Changing an antibody Fv against acylphosphatase

Target, acylphosphatase from unclassified Chloroflexota: MPELAYLTATVHGHVKGVYYRAFTSRLAKSLGLRGYVRNLREMNAVQIHAEGPKEKLEELVSQLEVGPPESVVEQIDIDWSAFTGQFSNFEVRS

Starting Fv, numbered sequentially along each chain: VH: QVQLVQSGAEVKKPGASVKVSCKASGYTHEFSFINWMRQAPGQGLEWMGWIQQFFDQKTYADKFQGRVTFTLDTSISTAYMELSRLRSDDTAVYYCARDPLIDGAIRRISGIWGQGTLVTVSS VL: DVVMTQSPLSLPVTLGQPASISCRSSQSLLASSGTTYLHWYLQKPGQSPQLLIYLVSNRFSGVPDRFSGSGSGTDFTLKISRVEAEDVGVYYCMQAKGKFSTFGQGTKLEIK

In silico complex, binder last:
Amino acid sequence: MPELAYLTATVHGHVKGVYYRAFTSRLAKSLGLRGYVRNLREMNAVQIHAEGPKEKLEELVSQLEVGPPESVVEQIDIDWSAFTGQFSNFEVRS
Amino acid sequence: QVQLVQSGAEVKKPGASVKVSCKASGYTHEFSFINWMRQAPGQGLEWMGWIQQFFDQKTYADKFQGRVTFTLDTSISTAYMELSRLRSDDTAVYYCARDPLIDGAIRRISGIWGQGTLVTVSS
Amino acid sequence: DVVMTQSPLSLPVTLGQPASISCRSSQSLLASSGTTYLHWYLQKPGQSPQLLIYLVSNRFSGVPDRFSGSGSGTDFTLKISRVEAEDVGVYYCMQAKGKFSTFGQGTKLEIK
Repeated sequence: MPELAYLTATVHGHVKGVYYRAFTSRLAKSLGLRGYVRNLREMNAVQIHAEGPKEKLEELVSQLEVGPPESVVEQIDIDWSAFTGQFSNFEVRS
Repeated sequence: QVQLVQSGAEVKKPGASVKVSCKASGYTHEFSFINWMRQAPGQGLEWMGWIQQFFDQKTYADKFQGRVTFTLDTSISTAYMELSRLRSDDTAVYYCARDPLIDGAIRRISGIWGQGTLVTVSS
Repeated sequence: DVVMTQSPLSLPVTLGQPASISCRSSQSLLASSGTTYLHWYLQKPGQSPQLLIYLVSNRFSGVPDRFSGSGSGTDFTLKISRVEAEDVGVYYCMQAKGKFSTFGQGTKLEIK
């Protein structure tokens, strides 16, 4: 049985205005992950909340480290926590 | 089991272009990075860049920027590398590679390699 | 660019003896996620490269347990506990952190 988890990732760098949220949403949906992605106000960062099978969350992180073509990923802060089941889809939030 | 089968050897003149194909048999993960490498005779491996299937994203090594183009035809599971304005020091075996999907997941590993395509550039 | 430097470049070894290959990167290969993107390959004579060790220390399927990888940050080592005739070839380290990848120069292992 797959281990389920909750991931919070904060991606720092040149990641706003480069389609990072759209990239993340499309990737997460195809991986069967639920949650949301948003830009963080007052910093050059995007924050992702995602939950599902841990292997799929690890694949998400692996691809977040690359990002879309115009992005520059400088740092990703990762926090793992227990699966909640609170999300029904994956959304982009403003 | 996934295999990558590349097109056959080519002989080209300086100034020409070459397009090498790399066909995946079996399962192909749409988020896989398909890496391209080359190896000149008697030399080491040189990374040329990658293309990602799902987003049709690509990155080229600086040395090849402006001369190389990666494309995909997902309908036939085939990646292409085209190198233009060939010169004699482009003589090499060209390889494609992709992630082996350990536990069904991308790890950003070039684990499955094609057999290589020799491109000879001579006047 | 991340420069990968292997040593030695030529490694003559007696059958049955251990071998060790060093790989050093000009920048840390540890991603902020905690993953270190360093892989090892063997290219046997006349063959395509084959994956030996992925993510520093994990043996790929079918790779004998006499191969092991270790290291962190910028310094990595591939070890062969007892060299066999089939281990002859050129060994490459490769970094895949971020968007760009780089190979080391290669280490040619030969039986003396």

All structures and binding changes here are computed predictions, not measurements.

1. Q: What follows from VH Ala105→Tyr/VL Gly34→Ile? A: The pair is predicted to improve binding greatly, and this mutant becomes the parent. VH Ala105, in CDR-H3, only grazes target Glu55 and Glu59, whereas tyrosine lies against Glu55 and Lys56, plausibly covering their aliphatic stems. VL Ile34 makes no lasting contact, but nearby VL Ser32 trades a hydrogen bond to target Ile76 for one to Glu65. Either change could be responsible.

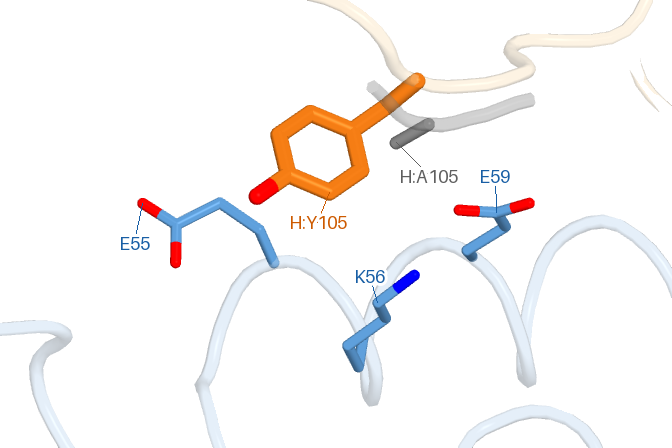
VH Ala105→Tyr, with the old side chain gray, the new one orange, and target Glu55, Lys56 and Glu59 blue. Only one of the repeated predictions is pictured each time, with dashes for its possible hydrogen bonds; some don't hold up in repeat predictions, and the text doesn't count them.

2. Q: How does VH Tyr105→Leu/VH Arg108→Lys fare? A: It is predicted to be very damaging, so the parent stays. VH Arg108 forms a salt bridge with target Glu65, hydrogen-bonds to the Ser62 backbone and rests against Val66. Lysine keeps the charge but may be unable to bridge these partners as the broad guanidinium group does. The mutant cannot be placed reliably, so its contacts are unknown.

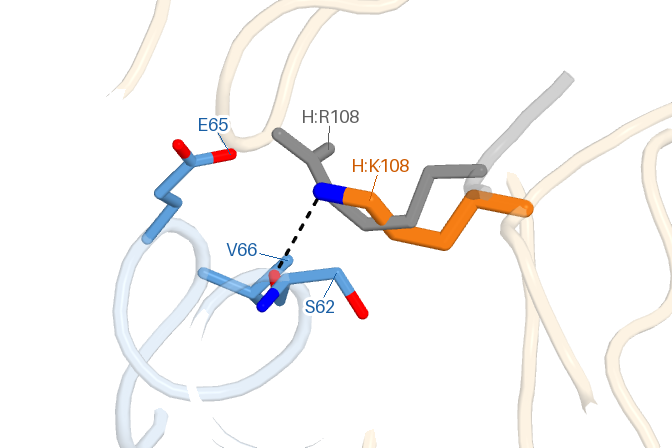
VH Arg108→Lys beside target Ser62, Glu65 and Val66.

3. Q: What is the effect of VH Gln57→Ile/VL Lys99→His? A: The predicted effect is strongly negative, and neither change is kept. VH Gln57 hydrogen-bonds to the backbone of target Gly67, and VL Lys99 to those of Val66, Pro68 and Ser71. Isoleucine has no polar side-chain group and histidine lacks lysine's reach, which may loosen the hold on this loop, though no dependable model of the complex emerges.

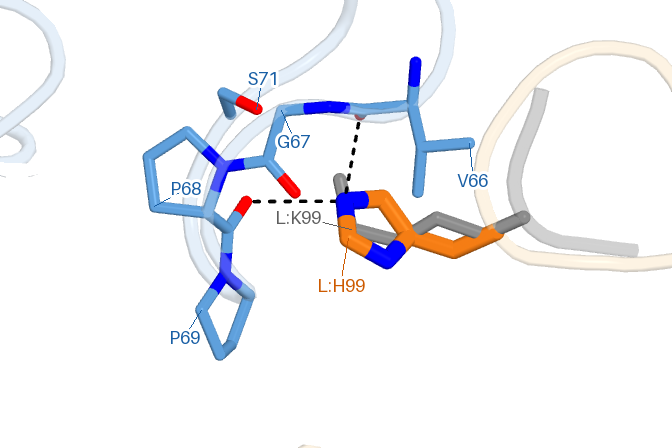
VL Lys99→His with target Val66, Gly67, Pro68, Pro69 and Ser71.

4. Q: What about VH Phe31→Val/VL Ser32→Ile? A: This is expected to reduce affinity sharply, and the parent stands. VH Phe31 touches target Leu27 and Leu31, while VL Ser32 hydrogen-bonds to target Glu65. Valine may be too short for the leucines, and isoleucine removes a hydroxyl, but the mutant's placement is too uncertain to check either idea.

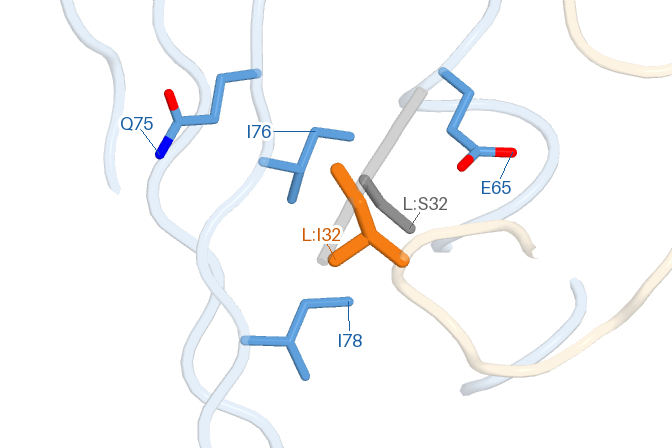
VL Ser32→Ile near target Glu65, Gln75, Ile76 and Ile78.

5. Q: How does VH Gln57→Leu/VH Tyr105→Phe compare with the parent? A: It is predicted to impair binding severely and is dropped. VH Leu57 loses the bond to target Gly67 and lies against Phe23 and Pro69, while VH Phe105 still covers target Glu55 and Lys56. Elsewhere, VH Phe33 leaves target Gln63 and Val66, and VH Phe54 loses its backbone bond to target Arg26. These indirect losses may contribute.

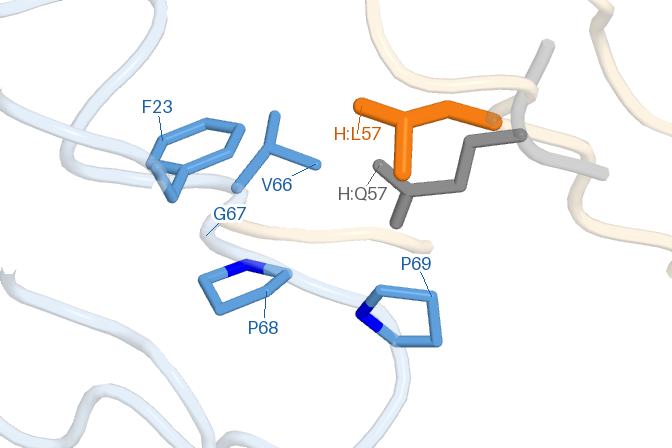
VH Gln57→Leu with target Phe23, Gly67, Pro68 and Pro69.

6. Q: What does VH Phe54→Tyr/VL Lys99→Thr do? A: It is expected to hurt badly, leaving the parent in place. VH Phe54 sits against target Arg26 and Ser30, where an added hydroxyl might not fit. Threonine at VL 99 is probably too short for the backbone oxygens that lysine reaches. With no trustworthy structure for the mutant, both explanations are conjecture.

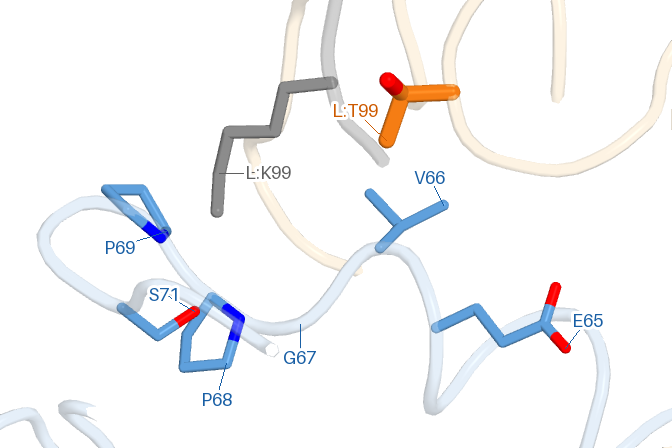
VL Lys99→Thr beside target Val66, Pro68, Pro69 and Ser71.

7. Q: What happens with VH His29→Asp/VL Ala31→Ile? A: The pair is predicted to be advantageous and is carried forward. VL Ala31 touches only target Glu65; isoleucine adds Gln75, Ile76 and a bond between its backbone and that of Ile76. A β-branched residue plausibly suits this pairing with a strand. VL Ile34 now reaches target Val61 and Ile78 too. These gains may outweigh the hydrogen bond to target Glu59 lost with VH His29.

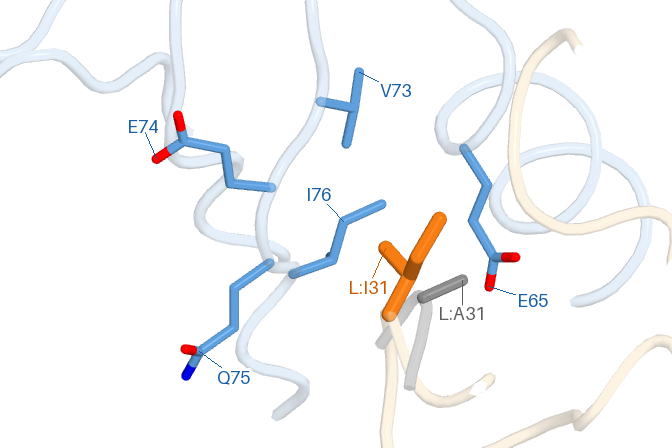
VL Ala31→Ile with target Glu65, Gln75 and Ile76.

8. Q: How does VL Leu30→Val/VL Thr35→Asn turn out? A: It is expected to enhance affinity and becomes the parent. Before and after, VL 30 has no stable target contact and VL 35 only brushes target Glu65. VL Ile34 gains contact with target Glu58, while VH Arg108 loses one bond to target Ser62. The contacts do not clearly explain the gain.

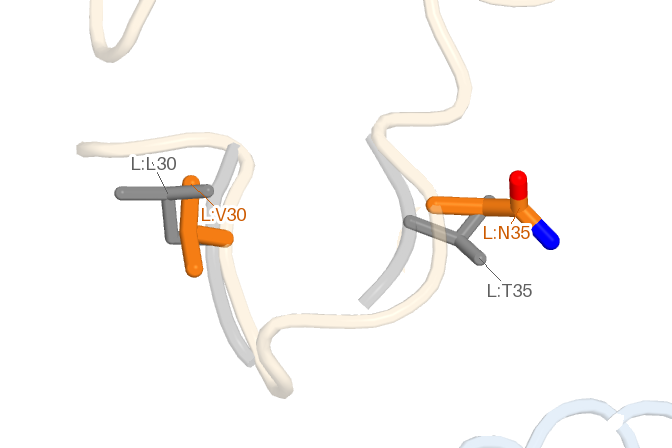
VL Leu30→Val/VL Thr35→Asn, with no target residue close enough to draw.

9. Q: What comes of VH Glu30→Leu/VH Trp50→Leu? A: The predicted effect is negative, so the parent remains. VH Glu30 has only a faint contact with target Ser30 to lose. VH Trp50, however, rests on target Val66, which the smaller leucine does not, and VL Lys99 also stops packing there. Uncovering this hydrophobic side chain is a likely cost.

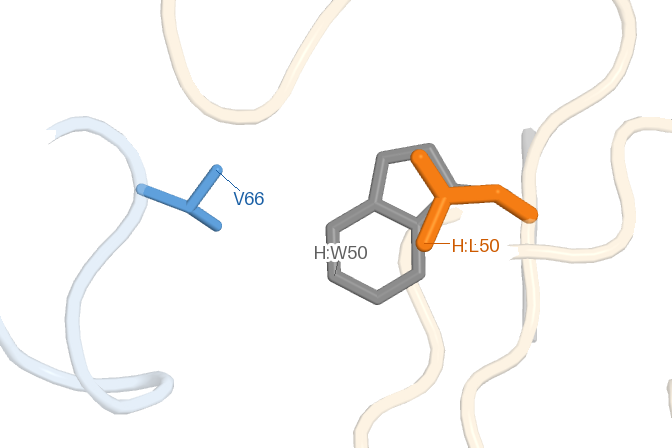
VH Trp50→Leu and target Val66.

10. Q: How does VH Gln52→Lys/VH Tyr105→Leu fare? A: It is predicted to be tolerated, with binding about unchanged, and is not adopted. VH 52 loses its hydrogen bond to target Gln63, perhaps offset by new contacts from VH Phe54 to target Phe23 and Leu27. VH Leu105 lies against target Glu55 and Lys56. Its acceptance here points to VH Arg108→Lys as the trouble in mutant 2, although the backgrounds differ.

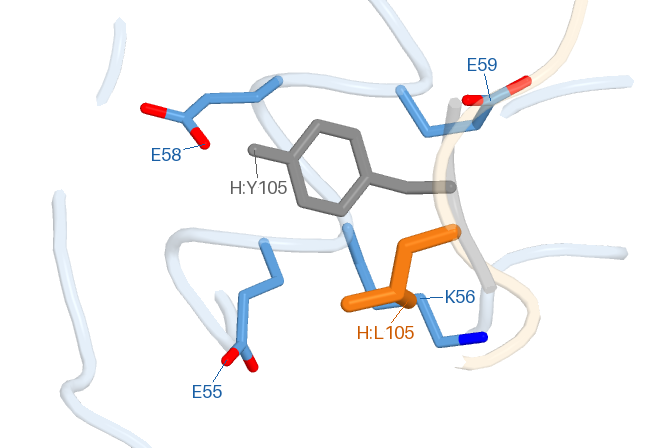
VH Tyr105→Leu near target Glu55, Lys56, Glu58 and Glu59.

11. Q: What is the effect of VH Phe31→Leu/VH Gln57→Met? A: It is expected to help, and both changes enter the parent. VH Leu31 keeps contact with target Leu27 and Leu31, gives up Ser30 and adds a backbone hydrogen bond to Gln63. VH Met57 exchanges the bond to target Gly67 for a hydrophobic seat on Phe23 and Pro69. Leucine touches the same pair in mutant 5, so that packing alone does not ensure a gain.

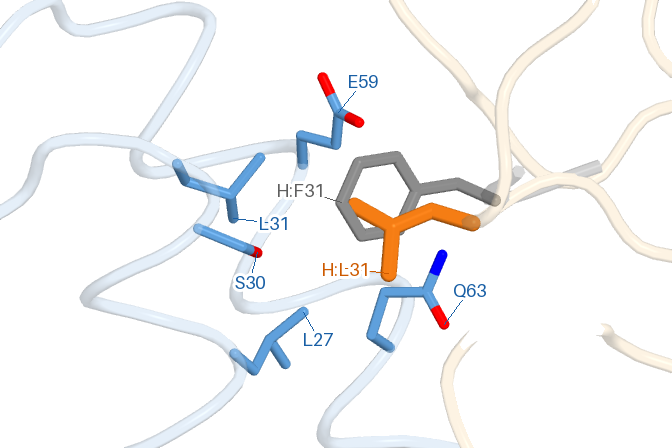
VH Phe31→Leu with target Leu27, Ser30, Leu31 and Gln63.

12. Q: What about VH Phe33→Ser/VL Tyr37→Ala? A: This is predicted to impair binding greatly and is discarded. VH Phe33 covers target Gln63 and Val66, and VL Tyr37 both leans on and hydrogen-bonds to target Glu65. Removing two rings probably hollows out the middle of the interface, although the mutant's binding position remains unresolved.

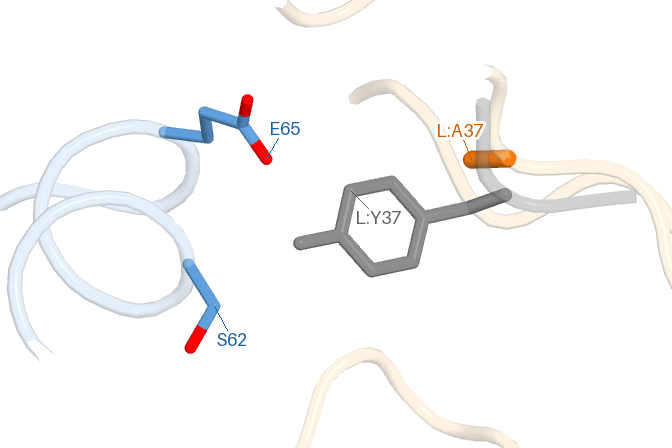
VL Tyr37→Ala, superimposed on the parent's pose, with target Ser62 and Glu65.

13. Q: What does VH Leu101→Asp/VL Asn35→Ser do? A: The predicted effect is roughly neutral, and the parent is retained. Neither residue at VH 101 holds the target, and both at VL 35 merely skim target Glu65, which may explain the indifference. VL Tyr37 moves its hydrogen bond from target Glu65 to Ser62.

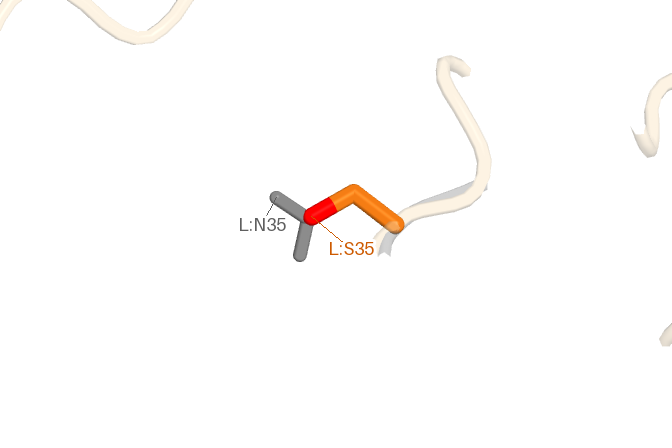
VL Asn35→Ser, with no target residue near enough to show.

14. Q: How does VH Gln52→Asn/VL Gly98→Ile compare? A: It is predicted to be highly damaging and is set aside. The shorter VH Asn52 no longer reaches target Gln63, but mutant 10 loses that bond without net harm. VL Ile98 adds bulk while scarcely meeting the target, and VH Leu31 loses target Leu27 and Leu31. Replacing the flexible glycine may shift the Fv, though neither change is tested alone.

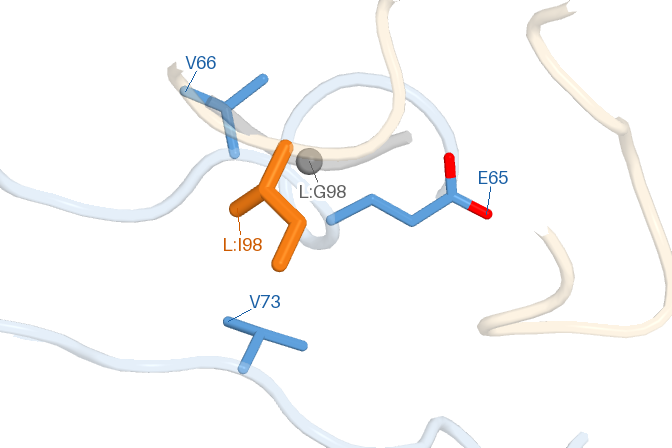
VL Gly98→Ile near target Glu65, Val66 and Val73.

15. Q: What happens with VH Phe33→Tyr/VL Ser32→Leu? A: The pair is expected to reduce affinity, so the parent stays. VH Tyr33 keeps its packing and adds a hydrogen bond to target Gln63. VL Leu32 contacts target Val61, Ile76 and Ile78 but forfeits the Glu65 bond, while VL Ile34 loses target Glu58 and Val61. Leucine may be competing with its neighbour for the same surface.

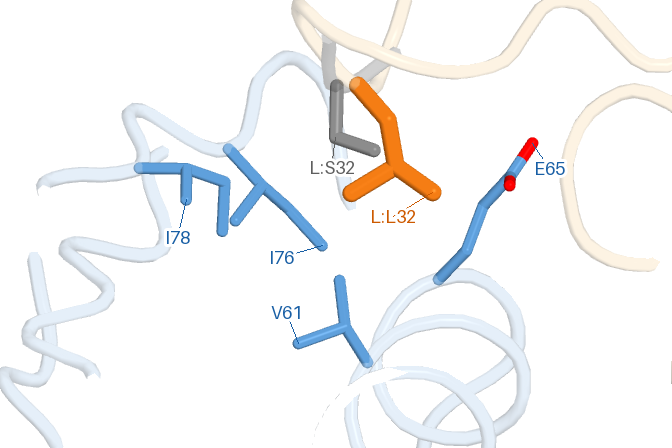
VL Ser32→Leu with target Val61, Glu65, Ile76 and Ile78.

16. Q: What follows from VH Leu31→Phe/VL Ser32→Ala? A: It is expected to hurt, and neither change is kept. The restored VH Phe31 regains target Ser30 but loses target Leu31 and the backbone bond to Gln63. VL Ala32 has no hydroxyl and bonds to target Glu65 through its backbone instead. Both changes plausibly contribute, in unknown shares.

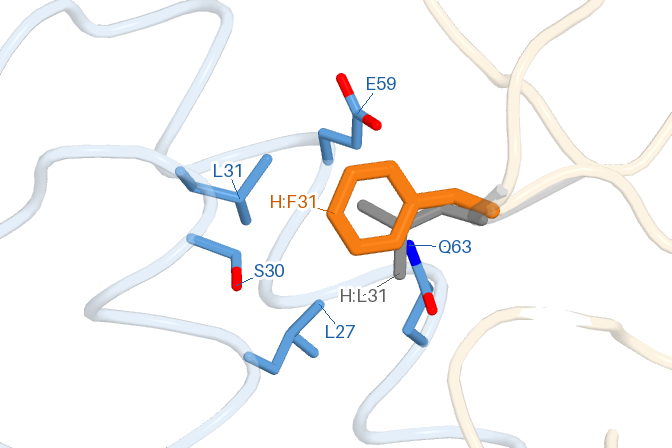
VH Leu31→Phe beside target Leu27, Ser30, Leu31 and Gln63.

17. Q: How does VH Met57→Gln/VH Tyr105→Arg turn out? A: The predicted effect is strongly negative, and the parent stands. VH Gln57 recovers the bond to target Gly67 but leaves Phe23 and Pro69. VH Arg105 forms a salt bridge with target Glu58 but loses Lys56, and VH Leu31 comes away from target Leu27 and Leu31. The new polar links apparently cannot repay the lost packing.

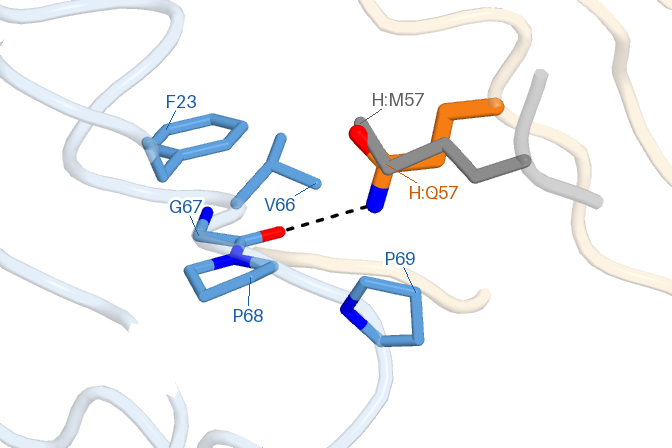
VH Met57→Gln with target Phe23, Gly67, Pro68 and Pro69.

The best design overall is mutant 11, predicted to bind far better than the starting Fv. It carries His29→Asp/Phe31→Leu/Gln57→Met/Ala105→Tyr in VH and Leu30→Val/Ala31→Ile/Gly34→Ile/Thr35→Asn in VL.

Its sequence: VH: QVQLVQSGAEVKKPGASVKVSCKASGYTDELSFINWMRQAPGQGLEWMGWIQQFFDMKTYADKFQGRVTFTLDTSISTAYMELSRLRSDDTAVYYCARDPLIDGYIRRISGIWGQGTLVTVSS VL: DVVMTQSPLSLPVTLGQPASISCRSSQSLVISSINTYLHWYLQKPGQSPQLLIYLVSNRFSGVPDRFSGSGSGTDFTLKISRVEAEDVGVYYCMQAKGKFSTFGQGTKLEIK

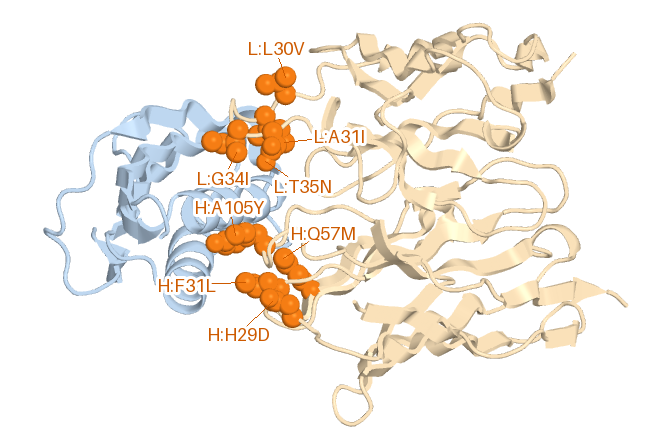
The final complex, with the target pale blue, the binder pale orange and side chains that differ from the start as orange spheres.

At the centre of this interface, the predictions favor polar partners for target Glu65 (VH Arg108, VL Ser32 and VL Tyr37) and aromatic cover for target Val66 (VH Phe33 and VH Trp50). They also favor a long hydrogen-bond donor, VL Lys99, for the backbone of the adjoining target loop.

Around that centre, they favor hydrophobic packing. VH Leu31, Phe54, Phe55 and Met57 cover the target helix bearing Phe23, Arg26 and Leu27. VL Ile31 and Ile34 meet the target strand bearing Ile76 and Ile78, and a sizeable uncharged residue at VH 105, tyrosine or possibly leucine, lies against target Glu55 and Lys56.

The predictions argue against shrinking the central rings, shortening VH Arg108 or VL Lys99, replacing VL Ser32 or adding bulk at VL Gly98. Because every mutant carries two changes, these preferences remain inferences, and a retained residue need not be helpful: VH Asp29 sits near the like charge of target Glu59 and may simply have been carried along by its partner change.